Researcher: The binder covers a mostly helical face of a bacterial addiction module antitoxin, where lysines and arginines surround a hydrophobic patch.

The target is: MAIYYSAAFKRQVKRLVQRYPKIRDDIQPTIHALESGKTPGNRIQGTGCVLYKVRIKNTSAARGKSGGYRIIYYLQTANDVLLVTIYSKSEQSDITTSELLSIIKEE

The starting antibody Fv is: VH: QVQLVQSGAEVKKPGASVKVSCKASGYINLHQDIHWVRQAPGQGLEWIGKIILKYGVTHFNQKFEDRATLTVDRSTSTVYMELSSLRSEDTAVYYCAKDENWNPLYWGQGTTVTVSS VL: DIQMTQSPSSLSASVGDRVTITCRTSGNDDDFLAWYQQKPGKAPKLLIYNANFLADAVPSRFSGSGSGTDYTLTISSLQPEDFATYYCQHQDFSTYTFGGGTKVEIK

A model of the two together, with the target as the first chain:
């Protein structure tokens, strides 16, 4: 399965790695599963796109602040995945459908 | 701690193929990738490609995509790089490297491949 | 394909000098840049990742800066062990490209 990374996803990784240095170790198994053709996480309803949200443990997070990461990906075809965005729940509320569709449109 | 041991030097004629091995001693983290990088004499570093150990999925520099093959034997913790249709400009030291944090960090000792008539 | 322009191709410097090496990439502003040091007969050594983070056990005299298309490696006070060739590396999680290298020689 071909994996594409949005500009938003890359910008968020650059930002998050400064605070959470183990982010790559935390998210890499999910990225590898996607590359192998697996579709982890839960479908996001009501968007008109095949979008999934994956919850990932944040092993860098301080004690008592454990929301984990969220990765949103778009299954564009049977063989193509766009990583739409990533965020930490300890830093922000869940991303809106409008924001997700805006990111996808810019790709 | 992690050691990558590569196969020995190779001498090949133009048009032949070469297969270089890279064996990890000790534990291999299947969620890390193995990269291949070469360096021609007196030249800079050139990335060839990488392989995801757990799934065998590969990514290549476009220059090598139709001549290079990367494979993994998980039972022996060994990665193989095969380069076909060799030319004199393929003469180089070939390195394998295990990534950490998406960058090649732990390198093998290098394998010299010489392509000459 | 990503184009990498590394400058200068070589330089001569004395111990104690401040050395600056530049790298220009045709890649996206959101991509990742690293710096490597290589001594003759040795494998490359990672110095800087994500433009400005020091790798483990790298002396603090090394620093990286820049964003977007223009990046700089600085050695604040050159030491005898710093005479080597330096490479920038661009990556977008999938594909990797090295710059042409900068050889730092004794004046």
């Amino acid at each position: 399965m071909a994996i594409y990374y949005s500009a938003a996803f890359k910008r968020q990784v650059k930002r998050l790695v400064q605070r959470y240095p183990k982010i790559r170790d935390d998210i890499q198994p999910t990225i590898h599963a996607l590359e192998s053709g697996k579709t982890p996480g839960n479908r996001i309803q009501g968007t008109g796109c095949v979008l999934y949200k994956v919850r990932i443990k944040n092993t860098s997070a301080a004690r008592g602040k454990s929301g984990g990461y969220r990765i949103i990906y778009y299954l564009q075809t049977a063989n193509d995945v766009l990583l739409v965005t990533i965020y930490s729940k300890s830093e922000q509320s869940d991303i809106t459908t409008s924001e997700l569709l805006s990111i996808i449109k810019e790709e | 701690q992690v050691q990558l041991v590569q196969s020995g030097a190779e001498v090949k004629k133009p048009g032949a193929s070469v297969k270089v091995s890279c064996k990890a001693s000790g534990y291999i983290n299947l969620h890390q990738d193995i990269h291949w990088v070469r360096q021609a004499p007196g030249q800079g570093l050139e990335w060839i490609g990488k392989i995801i150990l757990k799934y065998g999925v590969t990514h290549f520099n476009q220059k090598f995509e139709d001549r290079a093959t990367l494979t993994v034997d998980r039972s022996t913790s060994t990665v193989y790089m095969e380069l076909s249709s060799l030319r004199s400009e393929d003469t180089a030291v070939y390195y394998c490297a295990k990534d950490e944090n998406w960058n090649p960090l732990y390198w093998g000792q290098g394998t010299t491949v010489t392509v000459s008539s | 394909d990503i184009q990498m322009t590394q400058s200068p191709s070589s330089l001569s410097a004395s111990v104690g000098d401040r050395v600056t090496i530049t790298c220009r990439t045709s890649g996206n502003d959101d991509d990742f840049l690293a710096w490597y040091q290589q001594k003759p007969g040795k494998a490359p050594k990672l110095l800087i990742y994500n433009a400005n983070f020091l790798a483990d056990a790298v002396p603090s005299r090394f620093s990286g800066s820049g964003s977007g298309t223009d990046y700089t490696l600085t050695i604040s006070s050159l030491q005898p062990e710093d005479f080597a060739t330096y490479y920038c590396q661009h990556q977008d999680f999938s594909t990797y490209t090295f710059g042409g290298g900068t050889k730092v020689e004794i004046k």

Numbering runs sequentially along each chain. Antibody residues are marked heavy-chain or light-chain, and all others are the target's.

Modeller: Every structure and outcome here is computed, not measured. Each round is compared with the template, the best design so far.

Researcher: Heavy-chain Ile52 rests on the target's His32 and Glu35, and heavy-chain Trp102 on Arg24 and Ile27. Do Ile52→Glu and Trp102→Phe leave binding intact?

Modeller: Yes, predicted binding is essentially untouched. The glutamate keeps His32 but lies near Glu35's like charge. The phenylalanine meets Arg24, Gln28 and Ile31, and new hydrogen bonds to Gln28 elsewhere may offset any repulsion. The template stays.

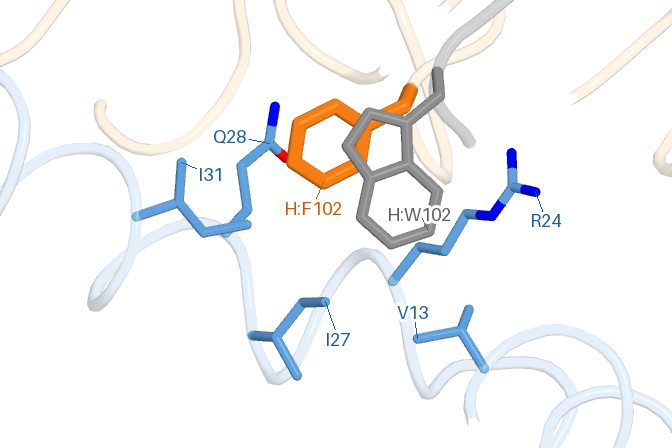
Heavy-chain Trp102→Phe near Arg24, Ile27, Gln28 and Ile31, with the old side chain gray, the new one orange and target residues blue. Only one of the repeated predictions is pictured each time, with dashes for its possible hydrogen bonds; some don't hold up in repeat predictions, and the text doesn't count them.

Researcher: Heavy-chain Asn101 makes a backbone hydrogen bond to Arg24, and light-chain Asn28 grazes Lys10. Is binding preserved, improved or reduced following Asn101→Pro and Asn28→Asp?

Modeller: Preserved in the model, with no change of template. Proline loses that bond but settles against Asp25 and Gln28, perhaps compensating. The aspartate finds no lasting partner.

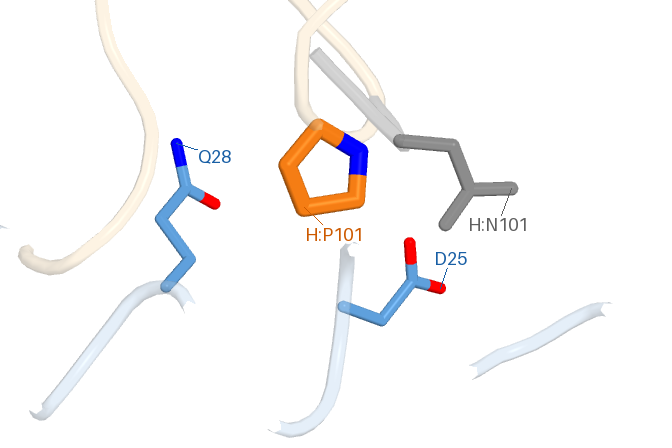
Heavy-chain Asn101→Pro beside Asp25 and Gln28, with the old binder laid onto the new pose.

Researcher: Heavy-chain Asp99 brushes Gln28, and light-chain Asn50 brushes Lys14 and Val17. Do Asp99→Thr and Asn50→Lys strengthen or weaken the complex?

Modeller: They are predicted to weaken it greatly, leaving no reliable binding geometry. Both make the binder more positive, which probably suits a surface bearing Lys14 and Arg24 poorly.

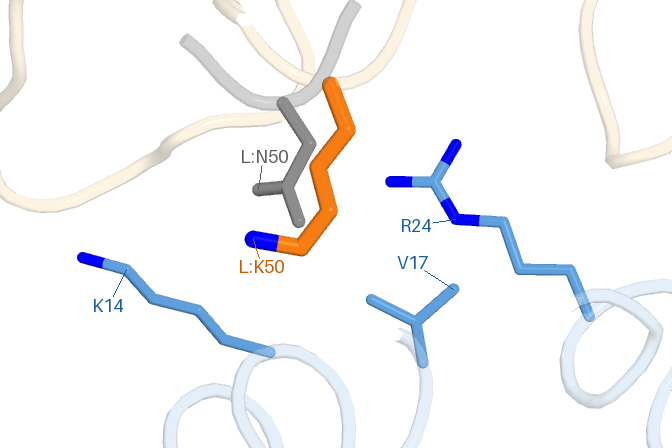
Light-chain Asn50→Lys with Lys14, Val17 and Arg24.

Researcher: Heavy-chain Tyr55 covers the target's His32, Ala33 and Ser36, and light-chain Phe53 lies on Gln18. Do Tyr55→Leu and Phe53→Tyr leave binding intact?

Modeller: Yes, computed binding is about the same. Leucine sits against His32 and Glu35, while the new tyrosine hardly reaches Gln18. A salt bridge from heavy-chain Asp99 to Arg24 may balance lost hydrogen bonds. Neither replacement is kept.

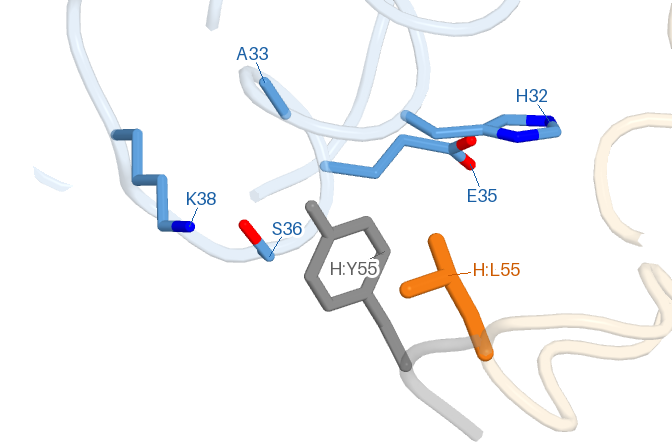
Heavy-chain Tyr55→Leu near the target's His32, Ala33, Glu35 and Ser36.

Researcher: What about heavy-chain Tyr55→Ala, on that same patch, with heavy-chain Asp99→Arg beside Gln28? Is binding preserved, improved or reduced?

Modeller: Sharply reduced, the model suggests, and the complex cannot be placed with confidence. Alanine offers little surface, and arginine reverses a charge near Arg24. Either could be responsible.

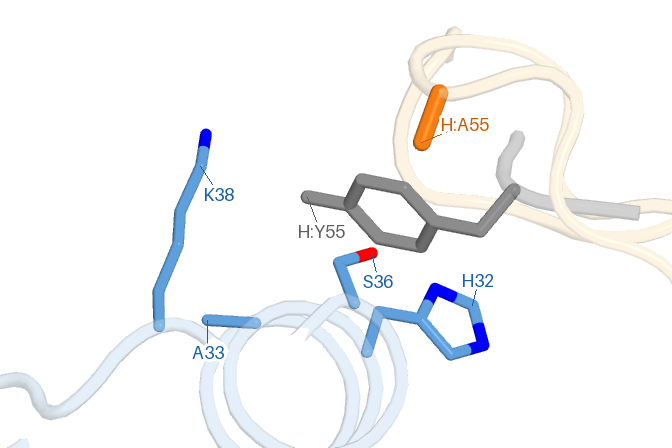
Heavy-chain Tyr55→Ala with the target's His32, Ala33, Ser36 and Lys38.

Researcher: Light-chain Phe32 lies against Val13 and Lys14. Does Phe32→Ile, with heavy-chain Tyr55→Arg over the target's His32, strengthen or weaken the complex?

Modeller: It is expected to weaken it severely, with no dependable pose. Two aromatic rings disappear, and a positive charge arrives near Lys38. Their separate costs are unknown.

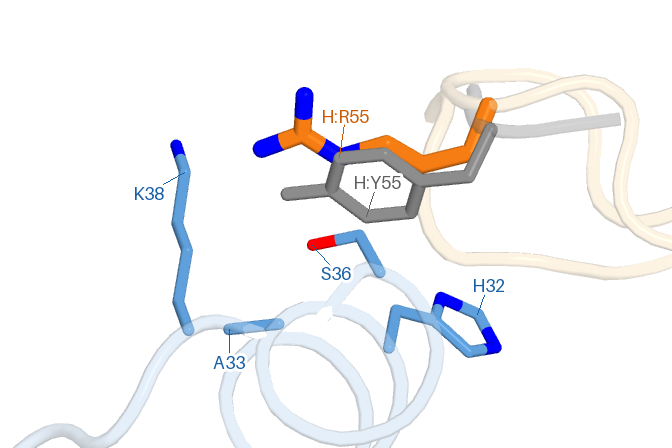
Heavy-chain Tyr55→Arg near the target's His32, Ala33, Ser36 and Lys38.

Researcher: Heavy-chain Leu30 has no persistent contact, and light-chain Asp29 makes a backbone hydrogen bond to Lys14. Do Leu30→Gly and Asp29→Tyr leave binding intact?

Modeller: Yes, the prediction barely moves, and the template stands. Glycine skims the target's His32, and tyrosine makes a backbone bond to Lys10 instead. Such bonds may depend little on the side chain.

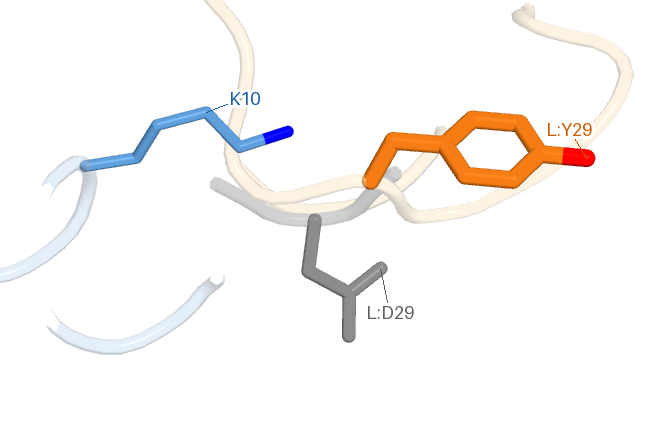
Light-chain Asp29→Tyr beside Lys10, with the old binder laid onto the new pose.

Researcher: Light-chain Asp30 leans on Lys10 and has a backbone bond to Lys14, while light-chain Asn50 grazes Lys14 and Val17. Is binding preserved, improved or reduced following Asp30→Gly and Asn50→Gln?

Modeller: Predicted binding is improved, and both enter the template. Glycine only brushes Lys10, while glutamine lightly touches Val13, Lys14, Val17 and Arg24. Light-chain Asp31 shifts its salt bridge from Lys10 to Lys14. Glutamine's extra reach without added charge may help, though such faint contacts explain little.

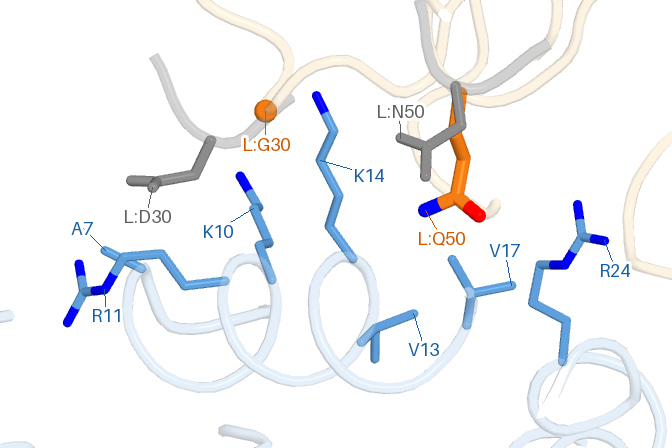
Light-chain Asn50→Gln and Asp30→Gly among Lys10, Val13, Lys14, Val17 and Arg24.

Researcher: Heavy-chain Ile52 touches the target's His32 and Glu35, and light-chain Gly30 skims Lys10. Do Ile52→Ala and Gly30→Asp strengthen or weaken the complex?

Modeller: They strengthen the modelled complex, and both are carried forward. Alanine keeps only His32, and the restored aspartate lies against Lys10. Heavy-chain Gln32 and Asp33 gain hydrogen bonds to Asp25 and Gln28, respectively. The smaller side chain may let the heavy chain settle differently, while the acid complements the lysine.

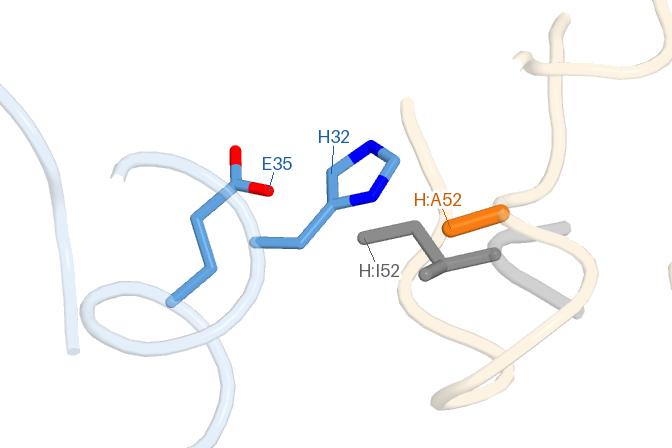
Heavy-chain Ile52→Ala beside the target's His32 and Glu35.

Researcher: Heavy-chain Asn101 now touches Lys22 and hydrogen-bonds with Arg24 and Asp25, and light-chain Phe53 rests on Gln18. Do Asn101→Met and Phe53→Lys leave binding intact?

Modeller: No, they impair predicted binding. Methionine retains just a backbone bond to Asp25. Lysine bonds to Gln18, but light-chain Asp31 loses a salt bridge to Lys10. Since proline was tolerated at 101 earlier, the added positive charge may matter as much as the lost bonds.

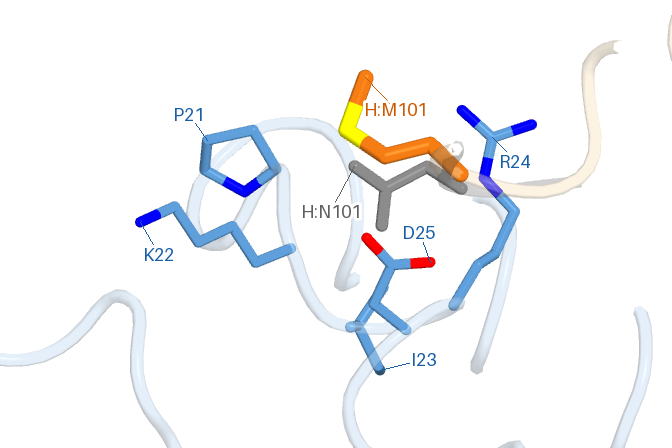
Heavy-chain Asn101→Met near Lys22, Arg24 and Asp25.

Researcher: Heavy-chain Trp102 contacts Arg24, Ile27, Gln28 and Ile31, and light-chain Phe32 contacts Val13, Lys14 and Arg24. Is binding preserved, improved or reduced following Trp102→Glu and Phe32→Gln?

Modeller: Reduced, by the prediction. Glutamate forms a salt bridge with Arg24 and keeps a hydrogen bond to Gln28, but leaves both isoleucines. Glutamine retains only Arg24. Charge pairing apparently cannot repay the lost hydrophobic cover.

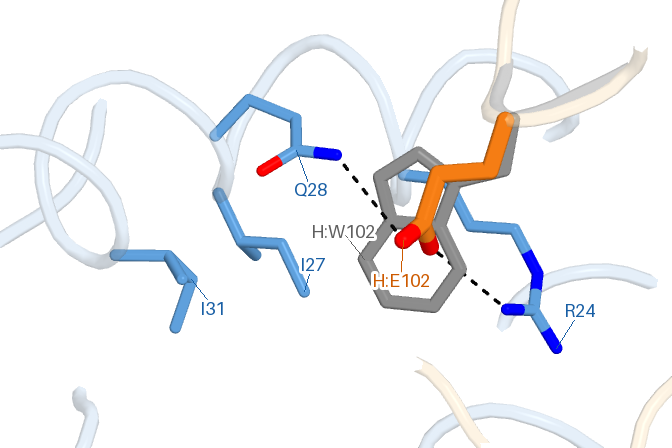
Heavy-chain Trp102→Glu with Arg24, Ile27, Gln28 and Ile31.

Researcher: Light-chain Asp29 has its backbone bond to Lys14, and light-chain Ser94 grazes Tyr5. Do Asp29→Asn and Ser94→Val strengthen or weaken the complex?

Modeller: Neither, in the model, so the template is unchanged. Asparagine keeps the bond, which apparently needs no charge. Valine rests on Tyr5 without evident net benefit.

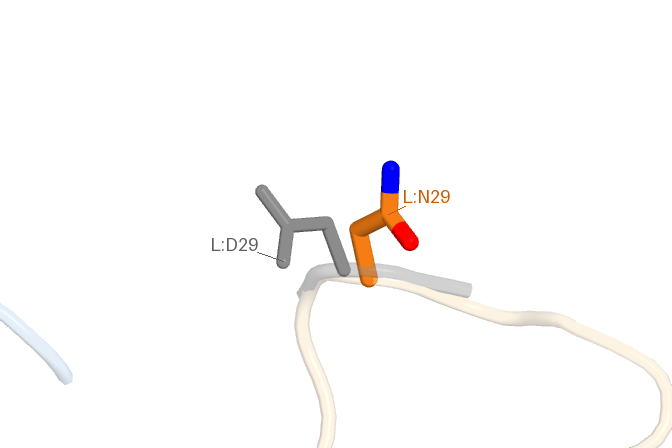
Light-chain Asp29→Asn, with no target residue close enough to draw.

Researcher: Heavy-chain Gln32 hydrogen-bonds to Asp25, and light-chain Phe93 touches Tyr5, Lys10 and Val13. Do Gln32→His and Phe93→Ile leave binding intact?

Modeller: Yes, and they improve predicted binding, so both join the template. Histidine keeps the Asp25 bond, and isoleucine touches only Tyr5. Heavy-chain Trp102 now reaches Val13, and heavy-chain Asn103 bonds to Arg24. Removing the phenyl ring may make room for the tryptophan, though the histidine could also contribute.

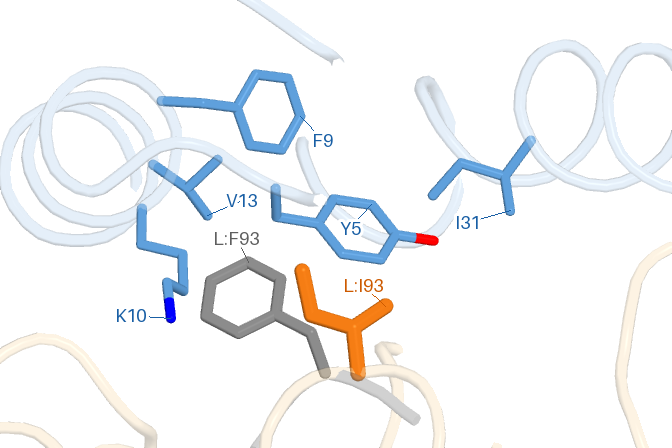
Light-chain Phe93→Ile near Tyr5, Phe9, Lys10, Val13 and Ile31.

Researcher: Heavy-chain Tyr55 now spans the target's His32, Ser36 and Lys38, and light-chain Ser94 brushes Ile3 and Tyr5. Is binding preserved, improved or reduced following Tyr55→Met and Ser94→Gly?

Modeller: Computed binding is reduced. Methionine keeps only His32, glycine holds no regular contact, and heavy-chain Trp102 leaves Val13. Lost coverage may matter, but leucine was tolerated at 55, so a more flexible light-chain loop is also a suspect.

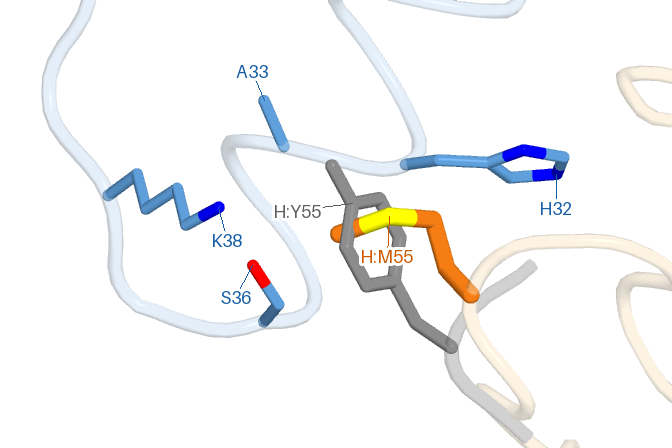
Heavy-chain Tyr55→Met with the target's His32, Ala33, Ser36 and Lys38.

Researcher: Heavy-chain Ala52 touches the target's His32, and light-chain Ile93 touches Tyr5. Do the reversions Ala52→Ile and Ile93→Phe strengthen or weaken the complex?

Modeller: They weaken it greatly in the prediction. Isoleucine regains Glu35, and phenylalanine meets only Tyr5. Heavy-chain Asp33 loses its bond to Gln28, and light-chain Gln50 loses its hold on Lys14. Extra bulk probably disturbs the wider fit, although the two reversions cannot be separated.

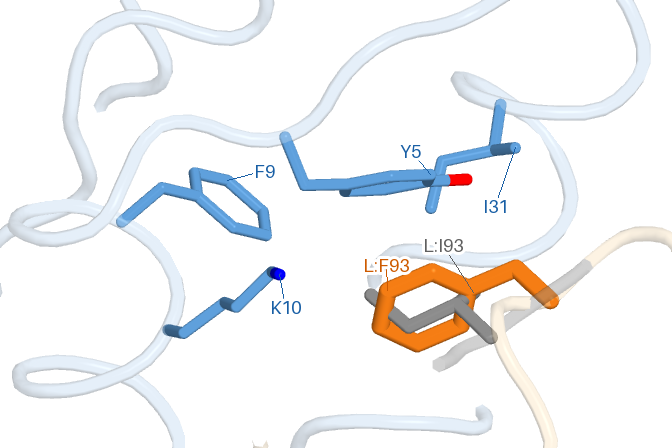
Light-chain Ile93→Phe near Tyr5, Phe9, Lys10 and Ile31.

Researcher: Which design comes out best?

Modeller: The one carrying heavy-chain Gln32→His and Ile52→Ala with light-chain Asn50→Gln and Phe93→Ile. Its modelled interface is confident, and it is predicted to bind far better than the start.

Its sequence is: VH: QVQLVQSGAEVKKPGASVKVSCKASGYINLHHDIHWVRQAPGQGLEWIGKIALKYGVTHFNQKFEDRATLTVDRSTSTVYMELSSLRSEDTAVYYCAKDENWNPLYWGQGTTVTVSS VL: DIQMTQSPSSLSASVGDRVTITCRTSGNDDDFLAWYQQKPGKAPKLLIYQANFLADAVPSRFSGSGSGTDYTLTISSLQPEDFATYYCQHQDISTYTFGGGTKVEIK

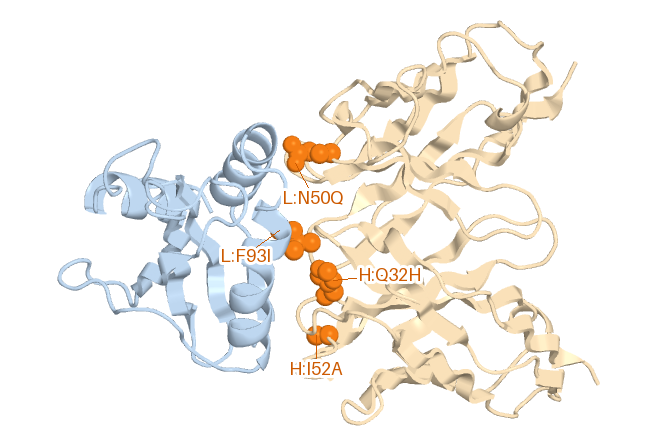
The final complex, with the target pale blue, the binder pale orange and side chains differing from the start as orange spheres.

Researcher: What does this target want from a binder?

Modeller: With the caution that every replacement came in a pair, the predictions favor aromatic cover for Val13, Ile27 and Ile31, supplied by heavy-chain Trp102 and light-chain Phe32. Heavy-chain position 55 suits tyrosine, or perhaps leucine, over the target's His32. They also favor trimming bulk, with alanine at heavy-chain 52 and isoleucine at light-chain 93.

Polar partners surround that core. Light-chain Asp30 and Asp31 face Lys10 and Lys14, and uncharged light-chain Gln50 bonds to Lys14's backbone. Heavy-chain His32, Asn101 and Asn103 engage Asp25 or Arg24, while heavy-chain Asp33 bonds to the target's Gln28 and His32. Light-chain 29 is comparatively forgiving.

The predictions argue against adding lysine or arginine opposite this positive surface, removing heavy-chain Asp99, or trading the central aromatic rings for polar side chains, even when a salt bridge results.